Interviewer: A histidine on a target helix sits amid several binder side chains. The target is a RusA family crossover junction endodeoxyribonuclease from an unclassified Brevibacillus: MTKDSAAKKFLFSIDPMGAVRTTRRQQYVDERAIRYRDYKLIIAHSALDQMRGTAKLTTALALKIVFIMPIPASWSKKKRWDALDKPHTSTPDLDNLIKGCTDALNKVVWLDDKQIVSVEATKVYGFEPRIELYVTELRGQTG

The starting binder is a nanobody: QVQLVESGGGLVQPGRSLRLSCAASGYSISRYIMAWYRQAPGKQRELVASISKYGSTLYADSVKGRFTISRDNGKNTVYLQMNSLKPEDTAVYYCNVPANNYWGQGTQVTVSS

This is the structural model for those sequences.
Amino acid sequence: MTKDSAAKKFLFSIDPMGAVRTTRRQQYVDERAIRYRDYKLIIAHSALDQMRGTAKLTTALALKIVFIMPIPASWSKKKRWDALDKPHTSTPDLDNLIKGCTDALNKVVWLDDKQIVSVEATKVYGFEPRIELYVTELRGQTG
Amino acid sequence: QVQLVESGGGLVQPGRSLRLSCAASGYSISRYIMAWYRQAPGKQRELVASISKYGSTLYADSVKGRFTISRDNGKNTVYLQMNSLKPEDTAVYYCNVPANNYWGQGTQVTVSS
């Protein structure tokens, strides 16, 4: 009965970053915009490496994304341990994190962001900052 | 000190080829993405090509099929092979390490009849 493929898993070992609105000029002078441009490039290449030459996905897609946010080093040892796996309720906003991730992967993992029909996303603290992305193809549901 | 040194630029006629090199010193490039950017007079700097530590490559649409980025980790060097050069490829070409925001000083490429 299930027509969906097994989820493709991607792991990006990087501090998650929210999208930055940029003009073409801002990309090369504004420090946040410069960092965001480099961030997207790092994620894009990591995804290409993890695809190991497989083709871009062409179907409708469902995404599950877990953003593992860094625990501030300035916090006490006890506070840092207490935060592990707890919800992250500070900047950057979850919607900006989602946009940053999907912008980086557009035309890399899939042909066009329009293929994304659902997203489940969570933002939590962890000792090893990263993005865990699960991409499920919704094959046979629309032909 | 970390240093990226580009070389191989020059003046060439349209349709010709050039090969740029970027020699790194002061650190190993083997674990990093390497990139080439270019900047034409009065224009913004733009990404031309990038290559991951595993050899995956990304290209600007304007150079796809004409340019090839490669790396030789043993020589700590990144290359840009530029074929079928056009006047619009005229620019200063820069080597870059995105993760560390290191930049070379650039090498001039001029394509003119």
């Amino acid at each position: 009965m299930t027509k969906d493929s097994a989820a493709k898993k991607f792991l990006f070992s990087i501090d998650p970053m929210g999208a930055v609105r940029t003009t073409r000029r801002q990309q090369y002078v504004d420090e946040r915009a410069i960092r965001y441009r480099d961030y997207k490039l790092i994620i894009a290449h990591s995804a290409l490496d993890q695809m190991r030459g497989t083709a871009k996905l062409t179907t409708a897609l469902a995404l599950k994304i877990v953003f593992i946010m860094p625990i501030p080093a300035s916090w006490s040892k006890k506070k840092r341990w207490d935060a592990l796996d707890k919800p992250h309720t500070s900047t950057p906003d979850l919607d900006n994190l989602i946009k940053g991730c999907t912008d980086a992967l557009n035309k890399v993992v899939w042909l066009d962001d329009k293929q994304i029909v659902s997203v489940e996303a969570t933002k939590v603290y962890g000792f090893e900052p990263r993005i865990e992305l699960y991409v499920t193809e919704l094959r046979g549901q629309t032909g | 000190q970390v240093q990226l040194v580009e070389s191989g630029g020059g003046l060439v006629q349209p349709g010709r080829s050039l090969r740029l090199s970027c020699a790194a010193s002061g650190y190993s490039i083997s674990r990093y993405i390497m990139a080439w950017y270019r900047q034409a007079p009065g224009k913004q700097r733009e990404l031309v090509a990038s290559i991951s530590k595993y050899g995956s490559t990304l290209y600007a649409d304007s150079v796809k099929g004409r340019f090839t980025i490669s790396r030789d980790n043993g020589k700590n060097t990144v290359y840009l092979q530029m074929n079928s050069l056009k006047p619009e490829d005229t620019a200063v070409y820069y080597c870059n390490v995105p993760a560390n925001n290191y930049w070379g000083q650039g090498t001039q490429v001029t394509v003119s009849s």

How do they meet?

Designer: Structures and binding changes alike are computed predictions, not laboratory measurements. Numbering runs sequentially along each chain, without an antibody scheme. The histidine is target H45, touched by binder I33 in CDR1 and S50, S52, S56 and L58 in CDR2. CDR3 meets target D38 and L41, while the framework reaches target Y28 and R37.

Interviewer: Take S52->N + P98->I. Binder S52 rests against target H45, and P98 in CDR3 against D38 and L41. Should this mutant bind worse than the start?

Designer: No, it is predicted to bind better and becomes the baseline. N52 keeps H45 and adds a hydrogen bond to target D49. I98 keeps proline's partners, and binder A99 gains a backbone hydrogen bond to D38, perhaps because the loop is freer. Binder S56 loses its bond to H45. Neither substitution earns the credit alone.

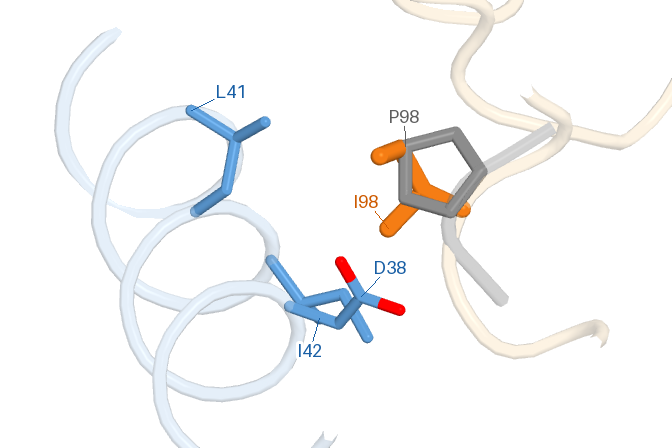
P98->I, with the old side chain gray, the new one orange and target D38, L41 and I42 blue. Dashes in these pictures mark polar contacts in a single prediction; the text counts only contacts that most of the models share.

Interviewer: Binder I33 touches target L41, I42 and H45, and binder L58 touches A44, H45 and L48. Is I33->M + L58->H an improvement?

Designer: No, it's a large predicted step backward, with no reliable placement on the target. Longer methionine may crowd the helix, or polar histidine may suit that greasy patch poorly.

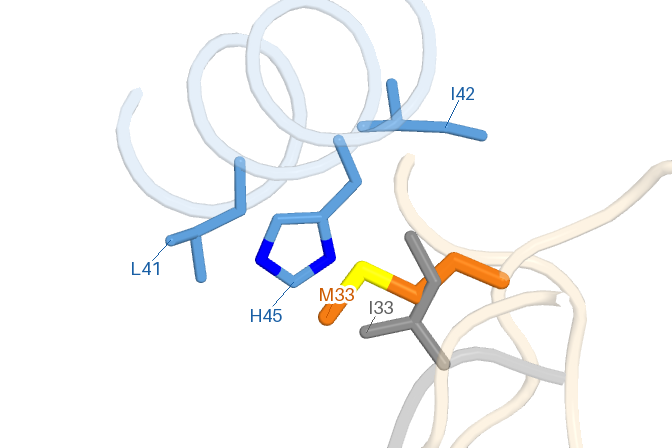
I33->M beside target L41, I42 and H45.

Interviewer: In CDR2, I51 only grazes target H45, and Y54 grazes D49. Say whether I51->P + Y54->S hurts or helps.

Designer: It hurts predicted binding badly, leaving no dependable complex. Little direct contact is at stake, so I suspect proline distorts the strand supporting CDR2.

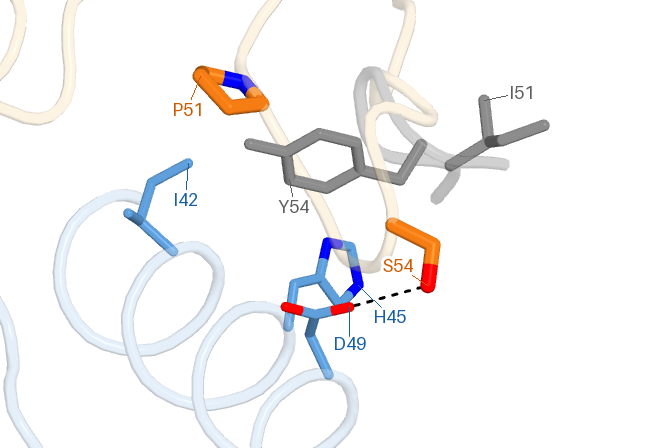
I51->P + Y54->S with target I42, H45 and D49.

Interviewer: Should L58->S + I98->K go into affinity maturation? L58 covers target A44, H45 and L48, while I98 covers D38 and L41.

Designer: No, it seems to undermine modelled binding severely, and the docking becomes uncertain. Both substitutions give up hydrophobic surface, which any attraction between lysine and D38 apparently cannot repay.

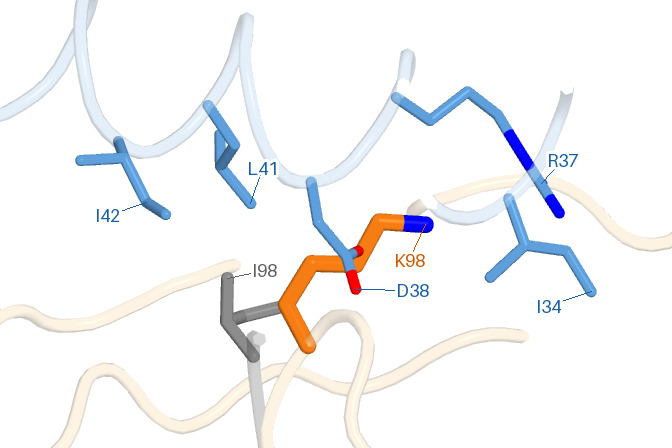
I98->K overlaid on the baseline pose, near target D38, L41 and I42.

Interviewer: Binder S50 touches target L41 and hydrogen-bonds to H45, while Y54 skims D49. What's the verdict on S50->A + Y54->N?

Designer: Unfavourable, with much weaker predicted binding and no trustworthy pose. Losing the hydroxyl that bonds to H45 is a plausible cause, though the substitutions aren't separated.

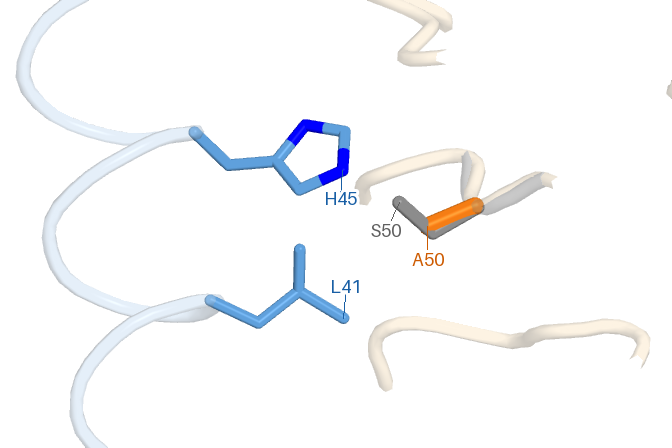
S50->A overlaid on the baseline pose, with target L41 and H45.

Interviewer: Binder N52 and S56 both hydrogen-bond to target D49, and touch H45 and L48 respectively. Claim: N52->P + S56->A binds about as well as the baseline. True or false?

Designer: False; it is predicted to bind far worse, without a convincing arrangement. Neither new side chain can bond to D49, and proline may also bend CDR2.

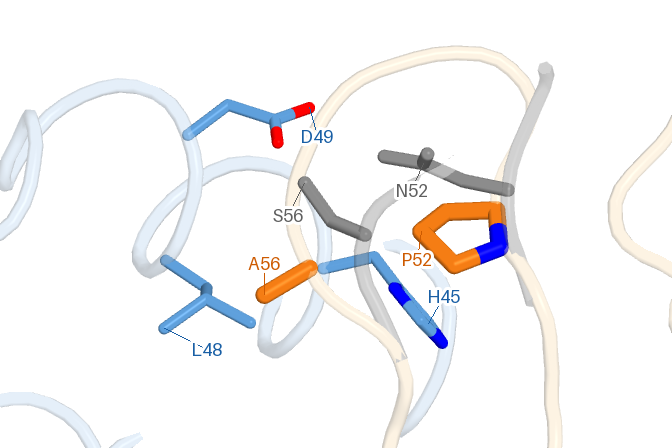
N52->P + S56->A on the baseline pose, with target H45, L48 and D49.

Interviewer: Binder I33 and S50 both touch target L41 and H45, and I33 also reaches I42. Should I33->F + S50->T bind worse?

Designer: Yes, far worse in the prediction, which cannot place it reliably. Both side chains grow, so space beside H45 may be tight.

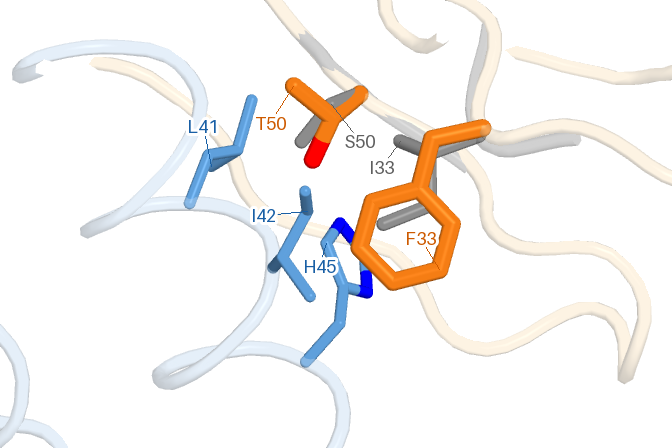
I33->F + S50->T on the baseline pose, with target L41, I42 and H45.

Interviewer: Is Y54->Q an improvement, where tyrosine just brushes target D49?

Designer: No, it's predicted to be on par, so Y54 stays. Glutamine brushes D49 too. That tolerance suggests the earlier losses involving Y54 owe more to the accompanying substitutions.

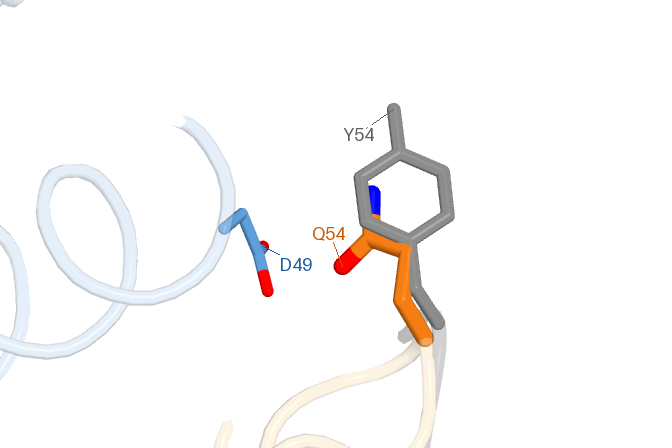
Y54->Q beside target D49.

Interviewer: In CDR3, I98 lies against target D38 and L41, while N101 has no steady partner. Does I98->F + N101->P hurt or help?

Designer: It hurts predicted binding greatly. F98 trades L41 for I42, and P101 grazes target I34. Binder N100 gains a backbone bond to target R37, but S50 leaves L41 and N52 loses its D49 bond. The ring or the proline may shift the binder along the helix.

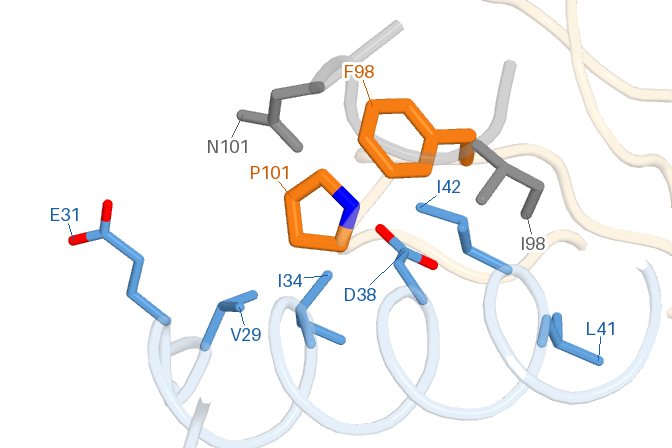
I98->F + N101->P near target I34, D38, L41 and I42.

Interviewer: Binder S56 touches target L48 and hydrogen-bonds to D49. Should S56->T go into affinity maturation?

Designer: Yes, it seems to boost predicted binding and joins the baseline. T56 keeps both contacts, while binder L58 loses target A44. The contacts don't explain the gain; threonine's extra methyl may fit L48 more snugly or steady the loop.

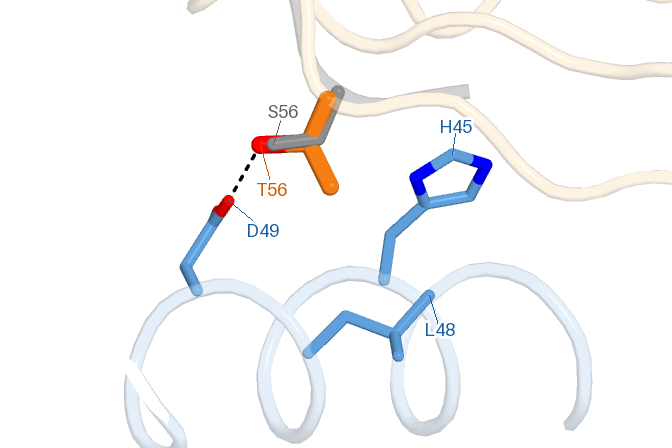
S56->T with target H45, L48 and D49.

Interviewer: T56 holds those same partners, and I98 now touches target D38, L41 and I42. What's the verdict on T56->E + I98->V?

Designer: Unfavourable, with weaker binding expected. E56 still touches L48 but replaces the D49 hydrogen bond with a nearby like charge. Binder N52 switches its bond from D49 to H45, and shorter V98 misses I42. Repulsion, lost packing or both could be responsible.

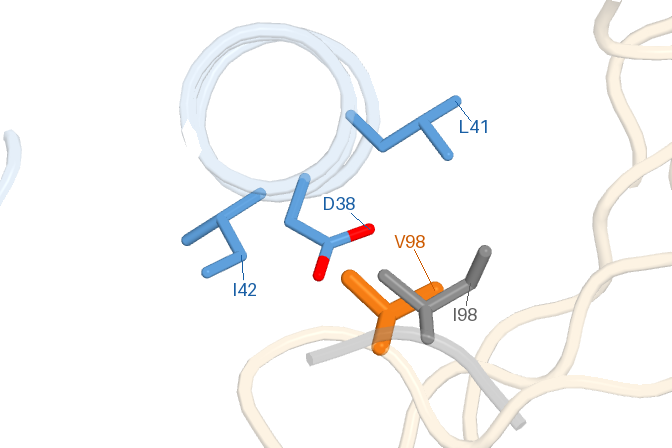
I98->V with target D38, L41 and I42.

Interviewer: N100 in CDR3 makes no lasting target contact. Claim: N100->V and the baseline bind about equally. True or false?

Designer: True, as modelled. Valine finds no partner either, which probably explains the indifference. N100 stays.

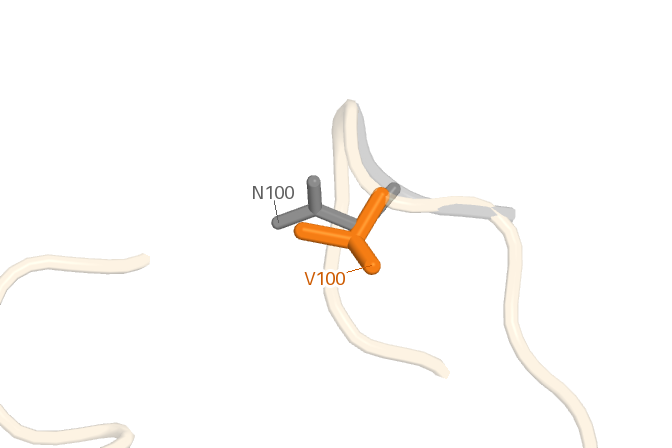
N100->V, with no target residue close enough to draw.

Interviewer: T57 in CDR2 skims target H45 and L48, and the A99 backbone bonds to D38. Should T57->S + A99->Y bind worse?

Designer: Yes, it is predicted worse than the baseline. S57 still skims, and Y99 keeps the bond while adding contact with target I42, so the contacts leave this loss unexplained.

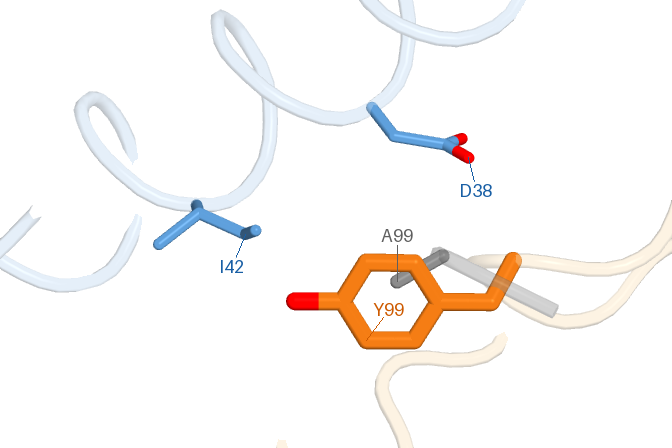
A99->Y beside target D38 and I42.

Interviewer: Binder N52 leans on target H45 and bonds to D49. Is N52->D an improvement?

Designer: No, it's on par in the prediction, and N52 stays. D52 hydrogen-bonds to H45 instead, which may offset putting a negative charge near D49.

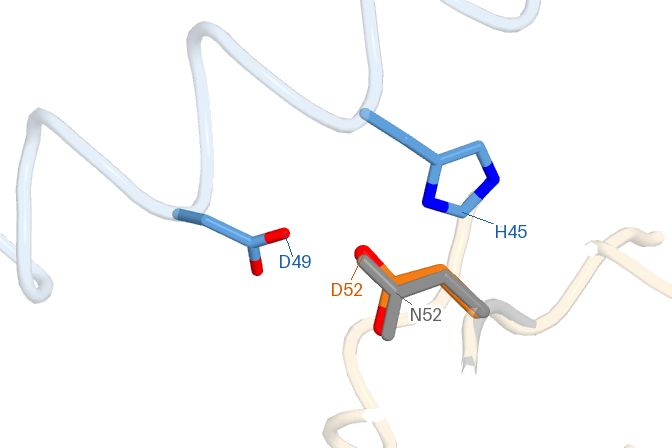
N52->D with target H45 and D49.

Interviewer: In this baseline, I33 sits against target I42 and H45. Say whether I33->A hurts or helps.

Designer: It hurts predicted binding sharply, and no credible pose remains. This substitution stands alone, so position 33 itself matters. Alanine is probably too short to fill the space against the helix.

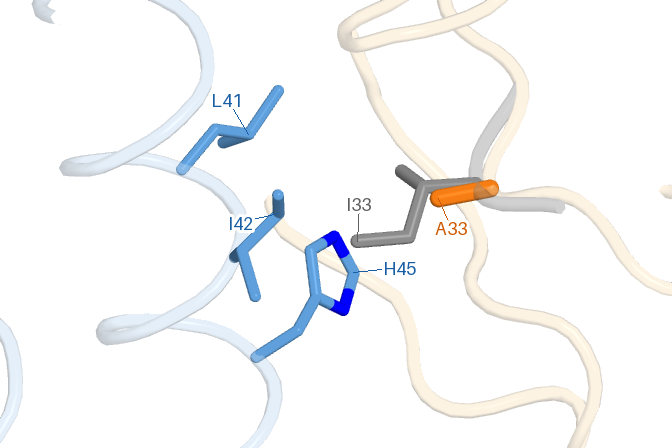
I33->A on the baseline pose, with target L41, I42 and H45.

Interviewer: Should S50->N + A99->G go into affinity maturation? S50 touches target L41 and bonds to H45, and A99 bonds to D38 through its backbone.

Designer: No, it seems to undermine computed binding heavily, leaving the placement unclear. Asparagine may be too large beside H45, or glycine may loosen CDR3.

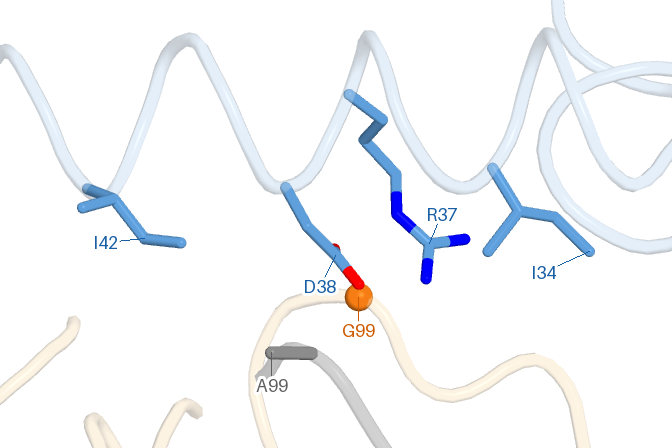
A99->G on the baseline pose, near target I34, R37, D38 and I42.

Interviewer: What's the verdict on I33->W + A99->S, where I33 meets target I42 and H45, and A99 bonds to D38?

Designer: Unfavourable, with far weaker predicted binding and no well-defined complex. Serine could keep a backbone bond, so tryptophan's bulk is my likelier suspect.

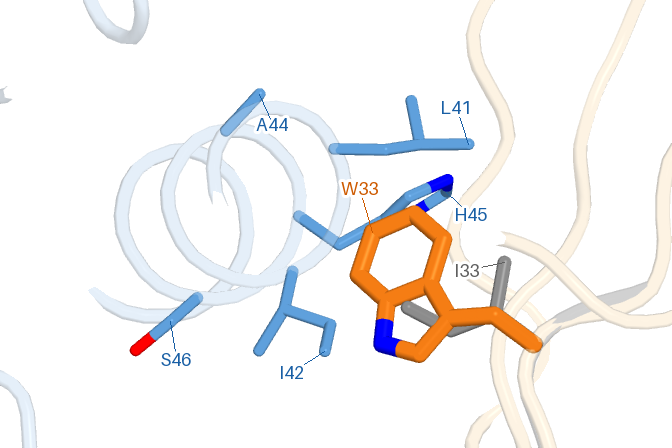
I33->W on the baseline pose, near target L41, I42 and H45.

Interviewer: Which design comes out best overall?

Designer: The one carrying S52->N + S56->T + P98->I, predicted to bind far better than the start, with a confidently modelled interface: QVQLVESGGGLVQPGRSLRLSCAASGYSISRYIMAWYRQAPGKQRELVASINKYGTTLYADSVKGRFTISRDNGKNTVYLQMNSLKPEDTAVYYCNVIANNYWGQGTQVTVSS

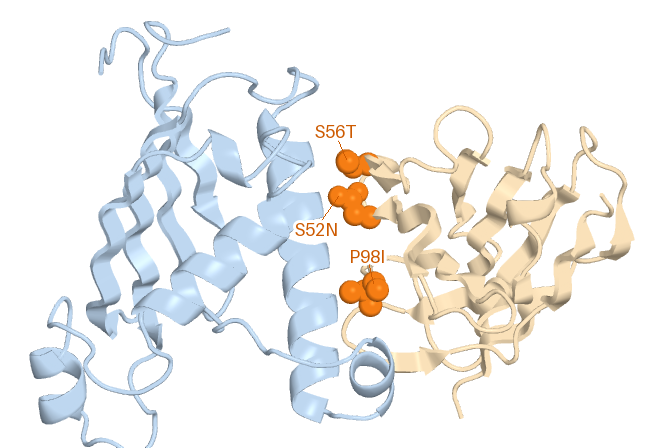
The whole final complex, with the target pale blue, the binder pale orange and the side chains from S52->N + S56->T + P98->I as orange spheres.

Interviewer: So what does this target want from a binder?

Designer: The predictions favour a close fit along the helix around target H45. At binder position 33 they favour isoleucine against I42 and H45, and at 50 a small serine bonding to H45. At 52, asparagine or aspartate supplies a hydrogen bond. Threonine at 56 spans target L48 and D49, with leucine at 58 also covering L48. In CDR3, isoleucine at 98 meets D38, L41 and I42, and the backbone at 99 bonds to D38. Binder positions 54 and 100 look more forgiving.

They disfavour shrinking binder I33 to alanine. Less certainly, because those substitutions come in pairs, they argue against extra bulk at 33, replacing S50 or A99, proline at 51 or 52, glutamate at 56, polar residues at 58, and lysine or phenylalanine at 98.